# Reshaping a nanobody against a HicB-like antitoxin

The target is a HicB-like antitoxin domain-containing protein from Lactobacillales, and the binder is a nanobody. All structures and binding outcomes here come from computed models of the complex, not from measurement.

Target: MLFYLAVFTQGERYITVTFPDIPSAITQGKTQEEALEMAQEVLGFALEDYEKYPKASDIVELQKQHPESTIAVIGIDMAAYNRRYHSKKAPNPFD

Starting nanobody: DVQLQASGGGSVQAGGSLRLSCVASQNISSMKFGGWYRQVPGSQRERVALIFGELASYAGSVEGRFTISRDNAKNSIYLQMNNLKPEDSAVYYCRARGSGYYWGQGTQVTVSS

Predicted starting complex, target first:
């Protein structure tokens, strides 16, 4: 089980979600519920590219850097993610 | 199973442009995650561009030159590649979400100096 901090920033039409420790993981949602769902999805998608997972930042320090944003802990089980999204029958040119 | 068909590769001179297309066999209206990857034989795959809803993320080596987009009505994801360089030569693979994440077959891009 891996845990990373996500920064939720409210815009005009949507909530933008970024992961300070995973620069490639960015997504959005029109509601907080959608943004949370998308945050977990993008986290798994971005982590597929890592041989060694990045270190997680400290929540207190991150909140100081983003005083206008909501910070949440997003968990991902990469084994469960891989079972759901990497079917044994699905083609994968890199395996 | 979802099938992805990538096309639009070819040979171009440096500075040229190509547009890659990736067509899904199923409705992609829920396709909020997709992307393009590339691989040179003998090297690890490189993530080139990802699309998340209406937002995009790019590898630093292609930022400002490549644009990822999607057309839900056509079940397609596109990669517009401008100002191509010889180091962009690779087999390009698309990826999209269906009942899981799937890969398309590769399309070759060759950029001559």
């Amino acid at each position: 089980m891996l845990f990373y901090l996500a920064v939720f920033t409210q815009g005009e039409r949507y909530i933008t979600v970024t992961f300070p420790d995973i620069p490639s993981a960015i997504t959005q949602g029109k509601t907080q519920e959608e943004a949370l769902e998308m945050a977990q999805e993008v986290l798994g998608f971005a982590l597929e590219d890592y041989e060694k997972y990045p270190k997680a930042s400290d929540i207190v320090e991150l909140q100081k850097q983003h005083p206008e944003s909501t910070i949440a802990v997003i968990g991902i089980d990469m084994a469960a993610y891989n079972r759901r999204y990497h079917s044994k029958k699905a083609p994968n040119p890199f395996d | 199973d979802v099938q992805l068909q990538a096309s639009g590769g070819g040979s171009v001179q440096a500075g040229g442009s190509l547009r890659l297309s990736c067509v899904a066999s199923q409705n992609i209206s829920s396709m909020k995650f997709g992307g393009w990857y590339r691989q040179v034989p003998g090297s690890q795959r490189e993530r080139v561009a990802l699309i998340f809803g209406e937002l995009a993320s790019y590898a630093g080596s292609v930022e400002g030159r490549f644009t990822i987009s999607r057309d839900n009505a056509k079940n397609s994801i596109y990669l517009q590649m401008n100002n191509l360089k010889p180091e962009d030569s690779a087999v390009y693979y698309c990826r999209a979400r269906g009942s899981g994440y799937y890969w398309g077959q590769g399309t070759q891009v060759t950029v001559s100096s």

Numbering runs sequentially along each chain, not by an antibody scheme.

At the start, the nanobody's CDR2 lies against the target strand at Ile26 to Gln28. Its Phe33, Leu50 and Phe52 pack along the helix carrying target Phe45, while Arg45, Arg47, Arg95 and Arg97 pair with that helix's acidic residues. Framework Tyr93 and Trp103 meet target Pro93 and Phe94.

Each mutant makes replacements in the incumbent, the best nanobody so far, and is compared with it.

## Mutant 1

Problem: Would Gly34 to Val with Arg97 to Met give a better binder?

Solution: No, a worse one is predicted. In the incumbent, Gly34 in CDR1 grazes target Phe45, and Arg97 in CDR3 forms a salt bridge with target Glu41. Uncharged methionine cannot keep that bridge, a possible cost, but the mutant has no reliable pose to inspect.

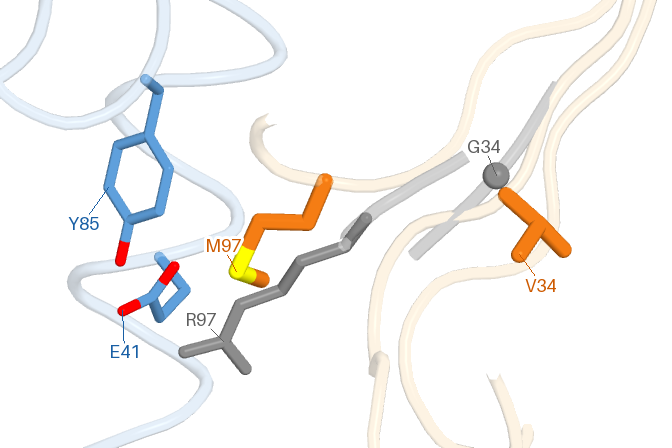
Arg97 to Met and Gly34 to Val, overlaid on the earlier pose near target Glu41 and Tyr85, with old side chains gray, new ones orange and target residues blue. The close-ups each come from a single predicted structure, whose polar contacts are dashed; only those that persist from model to model count as bonds in the text.

## Mutant 2

Problem: What would you expect Lys32 to Ser and Leu55 to Trp to do to binding?

Solution: Probably weaken it. Lys32 only brushes target Glu34, whereas Leu55 in CDR2 rests on target Ile26, Thr27 and Gln28. Tryptophan may be too bulky there, though the mutant's placement is too uncertain to tell.

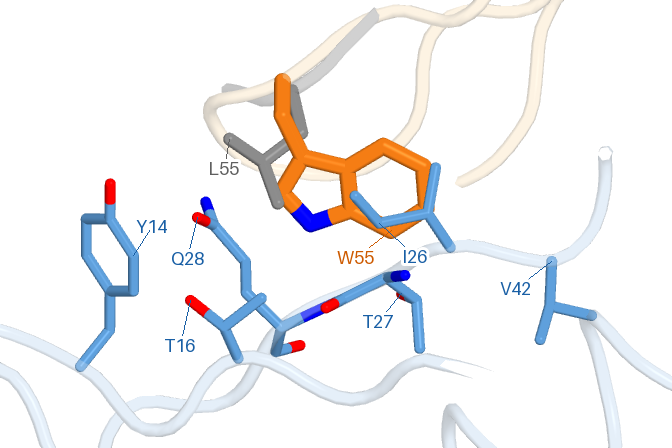
Leu55 to Trp, overlaid on the earlier pose near target Ile26, Thr27 and Gln28.

## Mutant 3

Problem: Would Ser99 to Asp and Tyr101 to Thr compromise the hold on the target?

Solution: Unlikely; the hold is predicted to tighten. Tyr101 had packed against target Phe45, Tyr81 and Tyr85. Thr101 instead makes a backbone-to-backbone hydrogen bond with target Tyr85 and touches His86, while Asp99 adds only glancing contact. Binder Arg97 now reaches target Phe45 and Tyr81, perhaps using space the ring vacated. This becomes the incumbent.

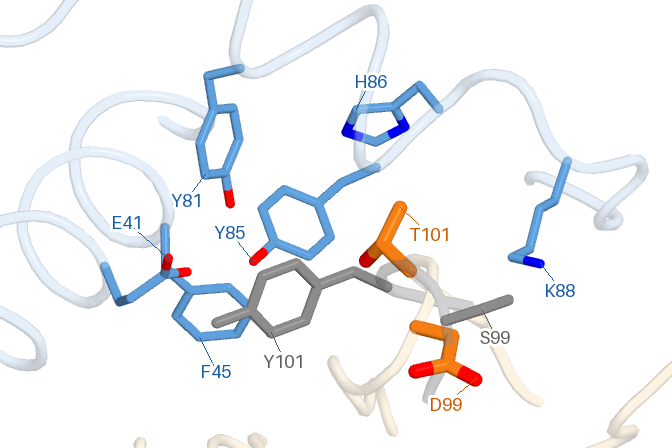
Tyr101 to Thr and Ser99 to Asp, with target Phe45, Tyr81, Tyr85 and His86.

## Mutant 4

Problem: What do Phe33 to Gly, Gly53 to Asn and Gly100 to Thr do to affinity?

Solution: They raise predicted affinity greatly. Position 33 gives up its packing on target Met38, Glu41 and Val42, but Asn53 now meets Met38 and hydrogen-bonds with target Gln28. Thr100 bonds to the backbone of target Tyr85 and Ser87. Removing the ring may let CDR2 settle closer, although no single replacement can take the credit. All three are carried forward.

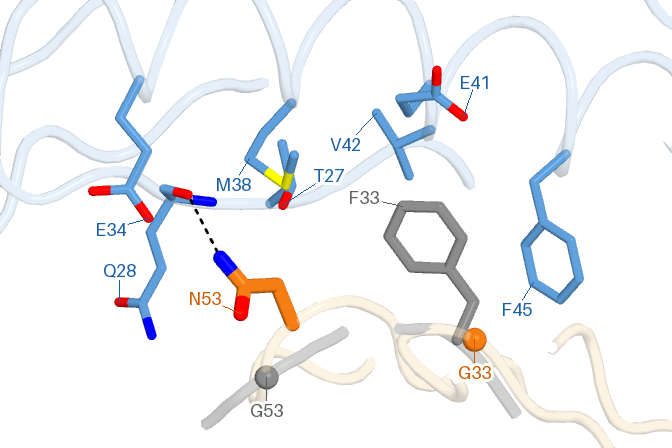
Phe33 to Gly and Gly53 to Asn, with target Gln28, Met38, Glu41 and Val42.

## Mutant 5

Problem: Up, down or flat: binding after Gly33 to Ile, Leu50 to Met and Arg97 to His?

Solution: Down, in the prediction. Ile33 packs on target Phe45, but Met50 loses leucine's contacts with target Ser24 and Ala46. His97 keeps the hydrogen bond to target Tyr81 and loses Glu41, plausibly because histidine is shorter and mostly uncharged.

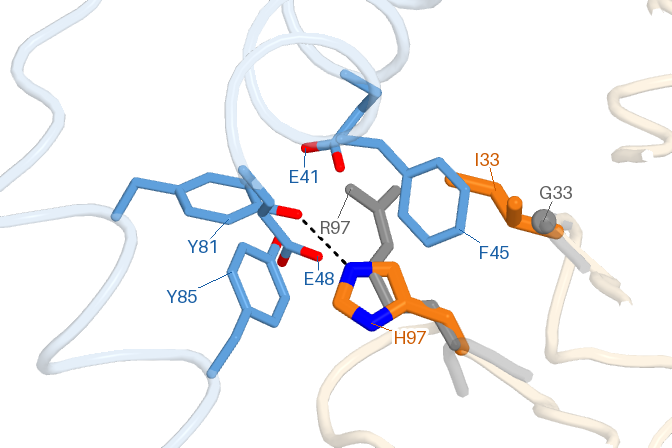
Arg97 to His and Gly33 to Ile, with target Glu41, Phe45 and Tyr81.

## Mutant 6

Problem: Do Gly33 to Trp, Arg97 to Tyr and Thr100 to Ile improve affinity?

Solution: No, predicted affinity drops sharply, and no dependable pose emerges. Tyrosine lacks the charge that paired with target Glu41, and isoleucine lacks threonine's hydroxyl for bonding to the target backbone. Tryptophan may also crowd position 33.

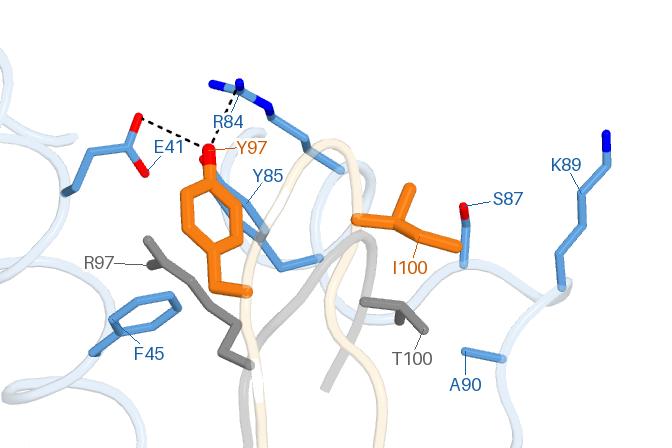
Arg97 to Tyr and Thr100 to Ile, with target Glu41, Tyr85 and Ser87.

## Mutant 7

Problem: Would Met31 to Ile with Glu54 to Gly give a better binder?

Solution: No, the model suggests an equivalent one. Position 31 makes no lasting target contact with either side chain, and position 54 merely skims target Gln28 both times. The incumbent stays.

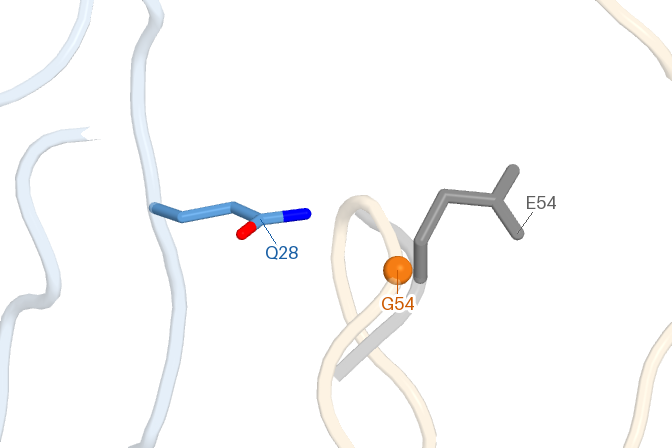
Glu54 to Gly beside target Gln28.

## Mutant 8

Problem: What should Leu55 to Val and Asp99 to Tyr do to binding strength?

Solution: Probably very little. Valine covers the same three target strand residues as leucine. Tyr99 gains a hydrogen bond from its backbone to target Arg84, and Thr101 gains one to target Glu48, but Thr100 and Thr101 lose bonds to the target backbone. These changes may cancel, and the incumbent stays.

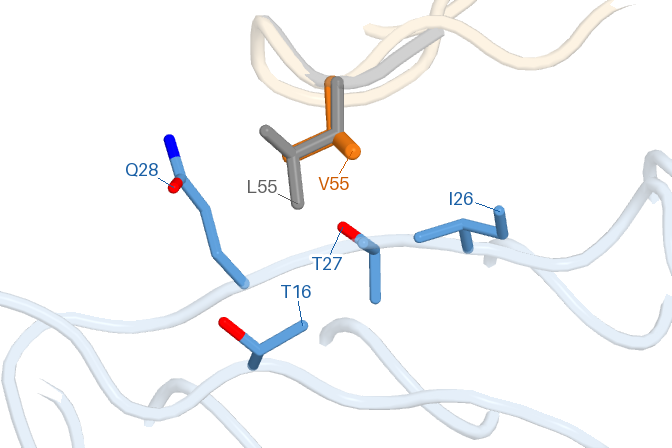
Leu55 to Val, with target Ile26, Thr27 and Gln28.

## Mutant 9

Problem: Would Ser57 to Gln and Arg97 to Tyr loosen the hold?

Solution: Yes, the predicted hold is far weaker. Gln57 in CDR2 loses serine's hydrogen bond to the backbone of target Ser24. Tyr97 keeps target Phe45 but abandons Glu41, Tyr81 and Tyr85. Binder Lys32 picks up a salt bridge to target Glu41, apparently too little to compensate.

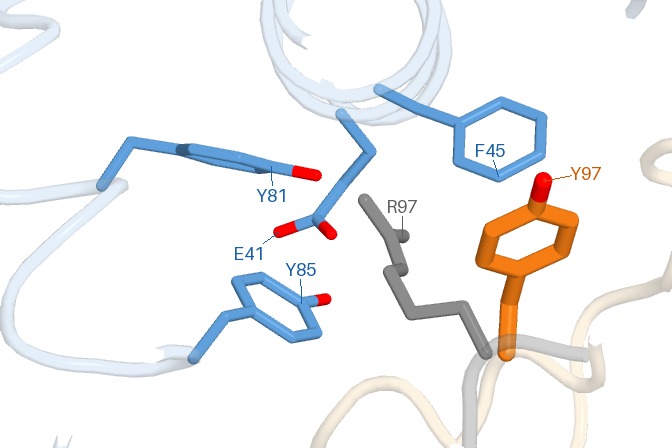
Arg97 to Tyr, with target Glu41, Phe45, Tyr81 and Tyr85.

## Mutant 10

Problem: How do Glu54 to Gly and Leu55 to Arg affect affinity?

Solution: They raise it in the model. Arg55 keeps the strand packing and adds hydrogen bonds to target Thr16 and Gln28. The binder's Phe52 backbone now bonds to target Thr27, and Asp99 pairs with target Lys88. Gly54 still hardly touches the target and was part of the neutral mutant 7, so arginine is the likelier contributor. Both enter the incumbent.

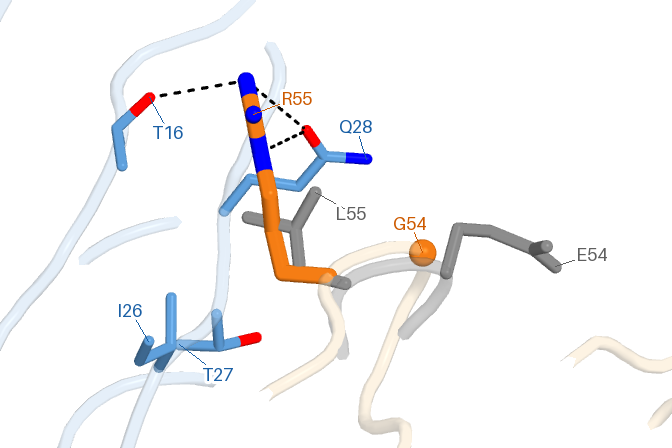
Leu55 to Arg and Glu54 to Gly, with target Thr16, Ile26, Thr27 and Gln28.

## Mutant 11

Problem: Is binding up, down or flat after Arg55 to His and Thr100 to Val?

Solution: Down, by prediction. His55 retains the bond to target Gln28 but not Thr16. Val100 resembles threonine in shape but has no hydroxyl, and the bond to the backbone of target Tyr85 disappears. Binder Phe52 and Asn53 also each lose a backbone hydrogen bond to the strand.

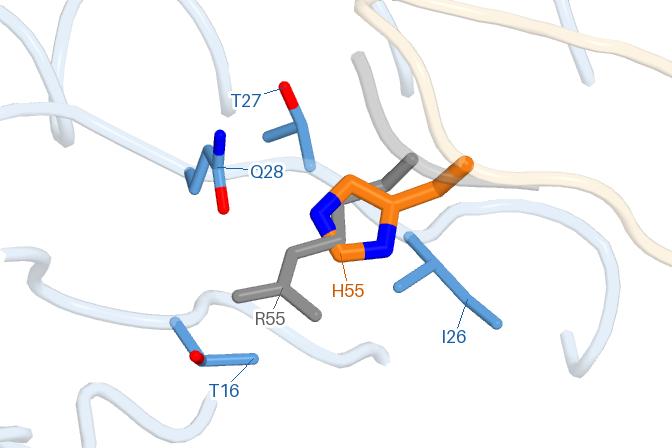
Arg55 to His, with target Thr16, Ile26, Thr27 and Gln28.

## Mutant 12

Problem: Is affinity improved by Phe52 to Tyr and Arg95 to Asn?

Solution: No, computed affinity falls steeply, and the nanobody adopts a different pose. Phe52 had lain against target Glu41, Val42 and Phe45; tyrosine keeps only Phe45. Arg95 in CDR3 had bridged target Glu48 and Asp49, while short, neutral asparagine holds nothing steadily. Either loss could unseat the binder.

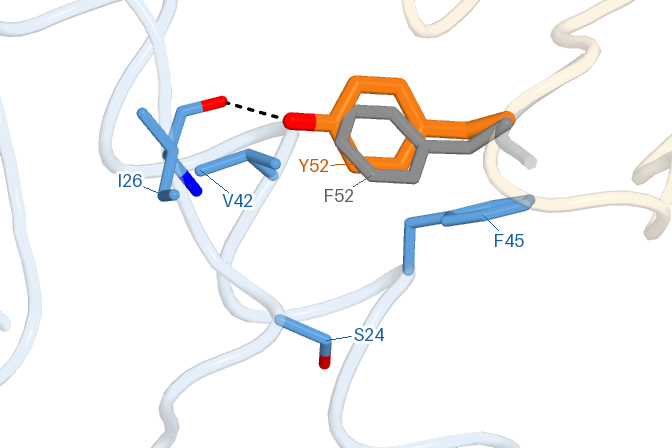
Phe52 to Tyr near target Val42 and Phe45, with the old binder overlaid on the new pose.

## Mutant 13

Problem: Would Gly34 to Pro with Asp99 to Glu make a better binder?

Solution: No, a much worse one is expected. The pose shifts, and Pro34 loses even glycine's light touch on target Phe45. Glu99 keeps the charge but leaves target Lys88 and grazes Gln28. Proline's rigid backbone may distort the binder, though its effect is not isolated.

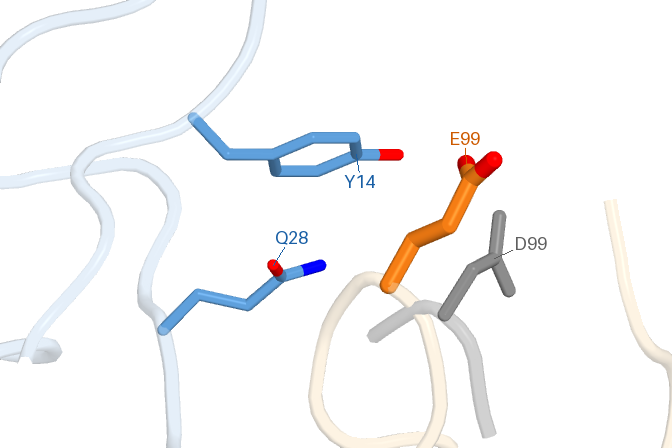
Asp99 to Glu near target Tyr14 and Gln28, with the old binder overlaid on the new pose.

## Mutant 14

Problem: What would you expect of binding after Gly33 to Phe and Arg55 to Asn?

Solution: Probably a marked weakening. The restored Phe33 packs only on target Phe45, without its original spread along the helix. Asn55 loses target Thr16 and Gln28, and binder Phe52 loses its bond to Thr27. The ring may no longer suit the remodelled CDR2.

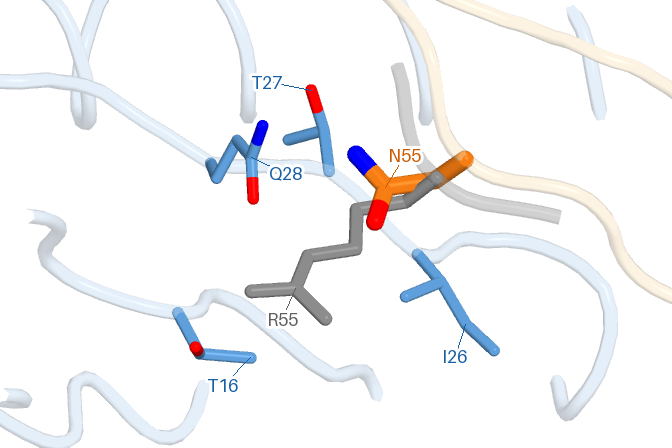
Arg55 to Asn, with target Thr16, Ile26, Thr27 and Gln28.

## Mutant 15

Problem: Would Gly34 to Phe, Arg55 to Ala and Gly98 to Ala compromise the hold?

Solution: Unlikely; the modelled hold tightens. Ala55 still packs on the target strand, so arginine's hydrogen bonds appear dispensable. Phe34 and Ala98 only skim target Phe45 and Tyr85, as the glycines did. Binder Tyr102 gains a bond to target Lys88, while Thr101 loses Tyr85 and His86. These contacts do not clearly explain the gain; replacing glycines may steady the loops. This is the new incumbent.

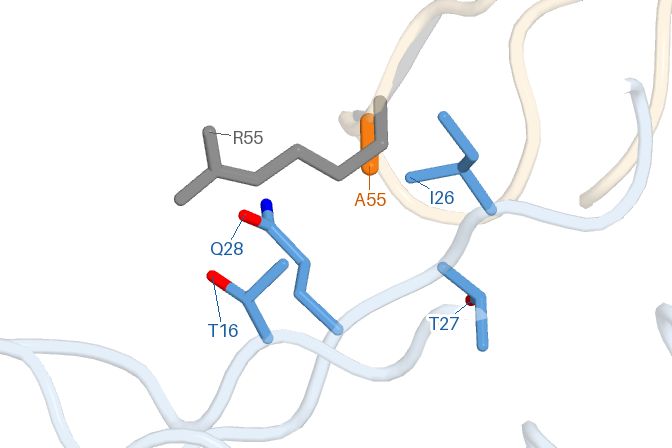
Arg55 to Ala, with target Ile26, Thr27 and Gln28.

## Mutant 16

Problem: What happens to affinity with Phe34 to Tyr, Phe52 to Arg and Ser57 to Glu?

Solution: It is predicted to fall heavily, with no trustworthy pose. Tyr34 adds a hydroxyl at a marginal contact. Arg52 brings charge where a ring met target Val42 and Phe45, and Glu57 removes the hydroxyl beside target Ser24. Either CDR2 replacement could plausibly do the damage.

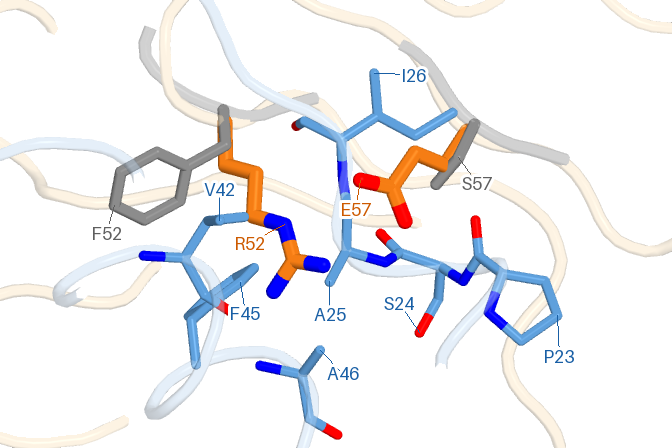
Phe52 to Arg and Ser57 to Glu, overlaid on the earlier pose near target Ser24, Val42 and Phe45.

## Mutant 17

Problem: Up, down or flat: binding after Phe34 to Gly and Asp99 to Gly?

Solution: Down, as computed. Position 34 grazes target Phe45 either way. Gly99 cannot form the salt bridge to target Lys88, and binder Asp1 and Tyr102 lose that lysine too. Aspartate may organize this cluster, although added flexibility could also matter.

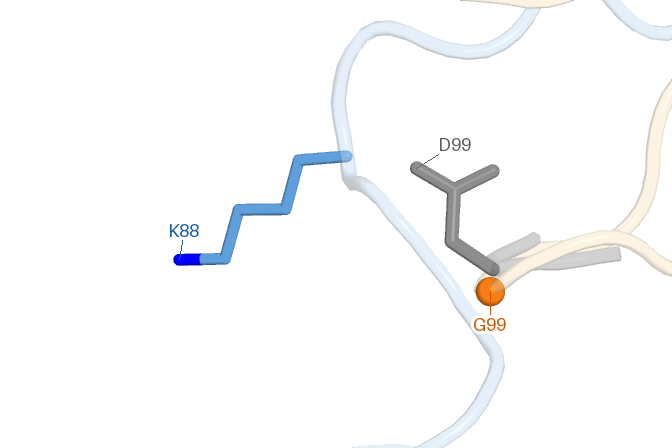
Asp99 to Gly beside target Lys88.

## What this target wants

The best design is mutant 15, which builds on mutants 3, 4 and 10. Its modelled interface is confident, and it is predicted to bind far better than the start.

Final nanobody: DVQLQASGGGSVQAGGSLRLSCVASQNISSMKGFGWYRQVPGSQRERVALIFNGAASYAGSVEGRFTISRDNAKNSIYLQMNNLKPEDSAVYYCRARADTTYWGQGTQVTVSS

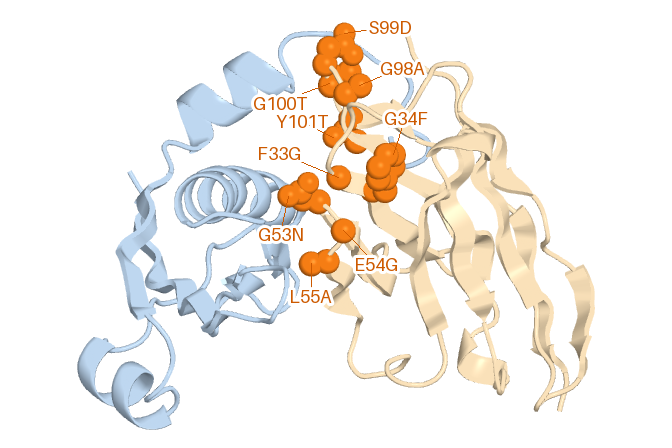
The whole final complex, target pale blue and binder pale orange, with side chains that differ from the start as orange spheres.

Because replacements came in groups, preferences at single positions are inferences. On the target's acidic helix, the predictions favor long, positive side chains: binder Arg97 for Glu41, Arg95 for Glu48 and Asp49, and Arg47 for Asp49. They also favor nonpolar Leu50 and Phe52 against target Phe45.

Along the target strand, they favor Asn53 bonding to Gln28 and Ser57 bonding to the nearby Ser24 backbone. Binder position 55 accommodates leucine, valine, arginine or alanine, so packing seems to matter more than charge.

Near the target's tail, they favor binder Thr100 for the Tyr85 backbone, a small Thr101, and Asp99 for Lys88. Binder Tyr93 and Trp103, never varied, supply aromatic packing on target Pro93 and Phe94.

The predictions argue against restoring bulk at binder position 33 once Asn53 is present, and against proline at 34 or tryptophan at 55. Every mutant that replaces the binder's Phe52, Ser57, Arg95 or Arg97 is predicted to bind worse, so these are best kept.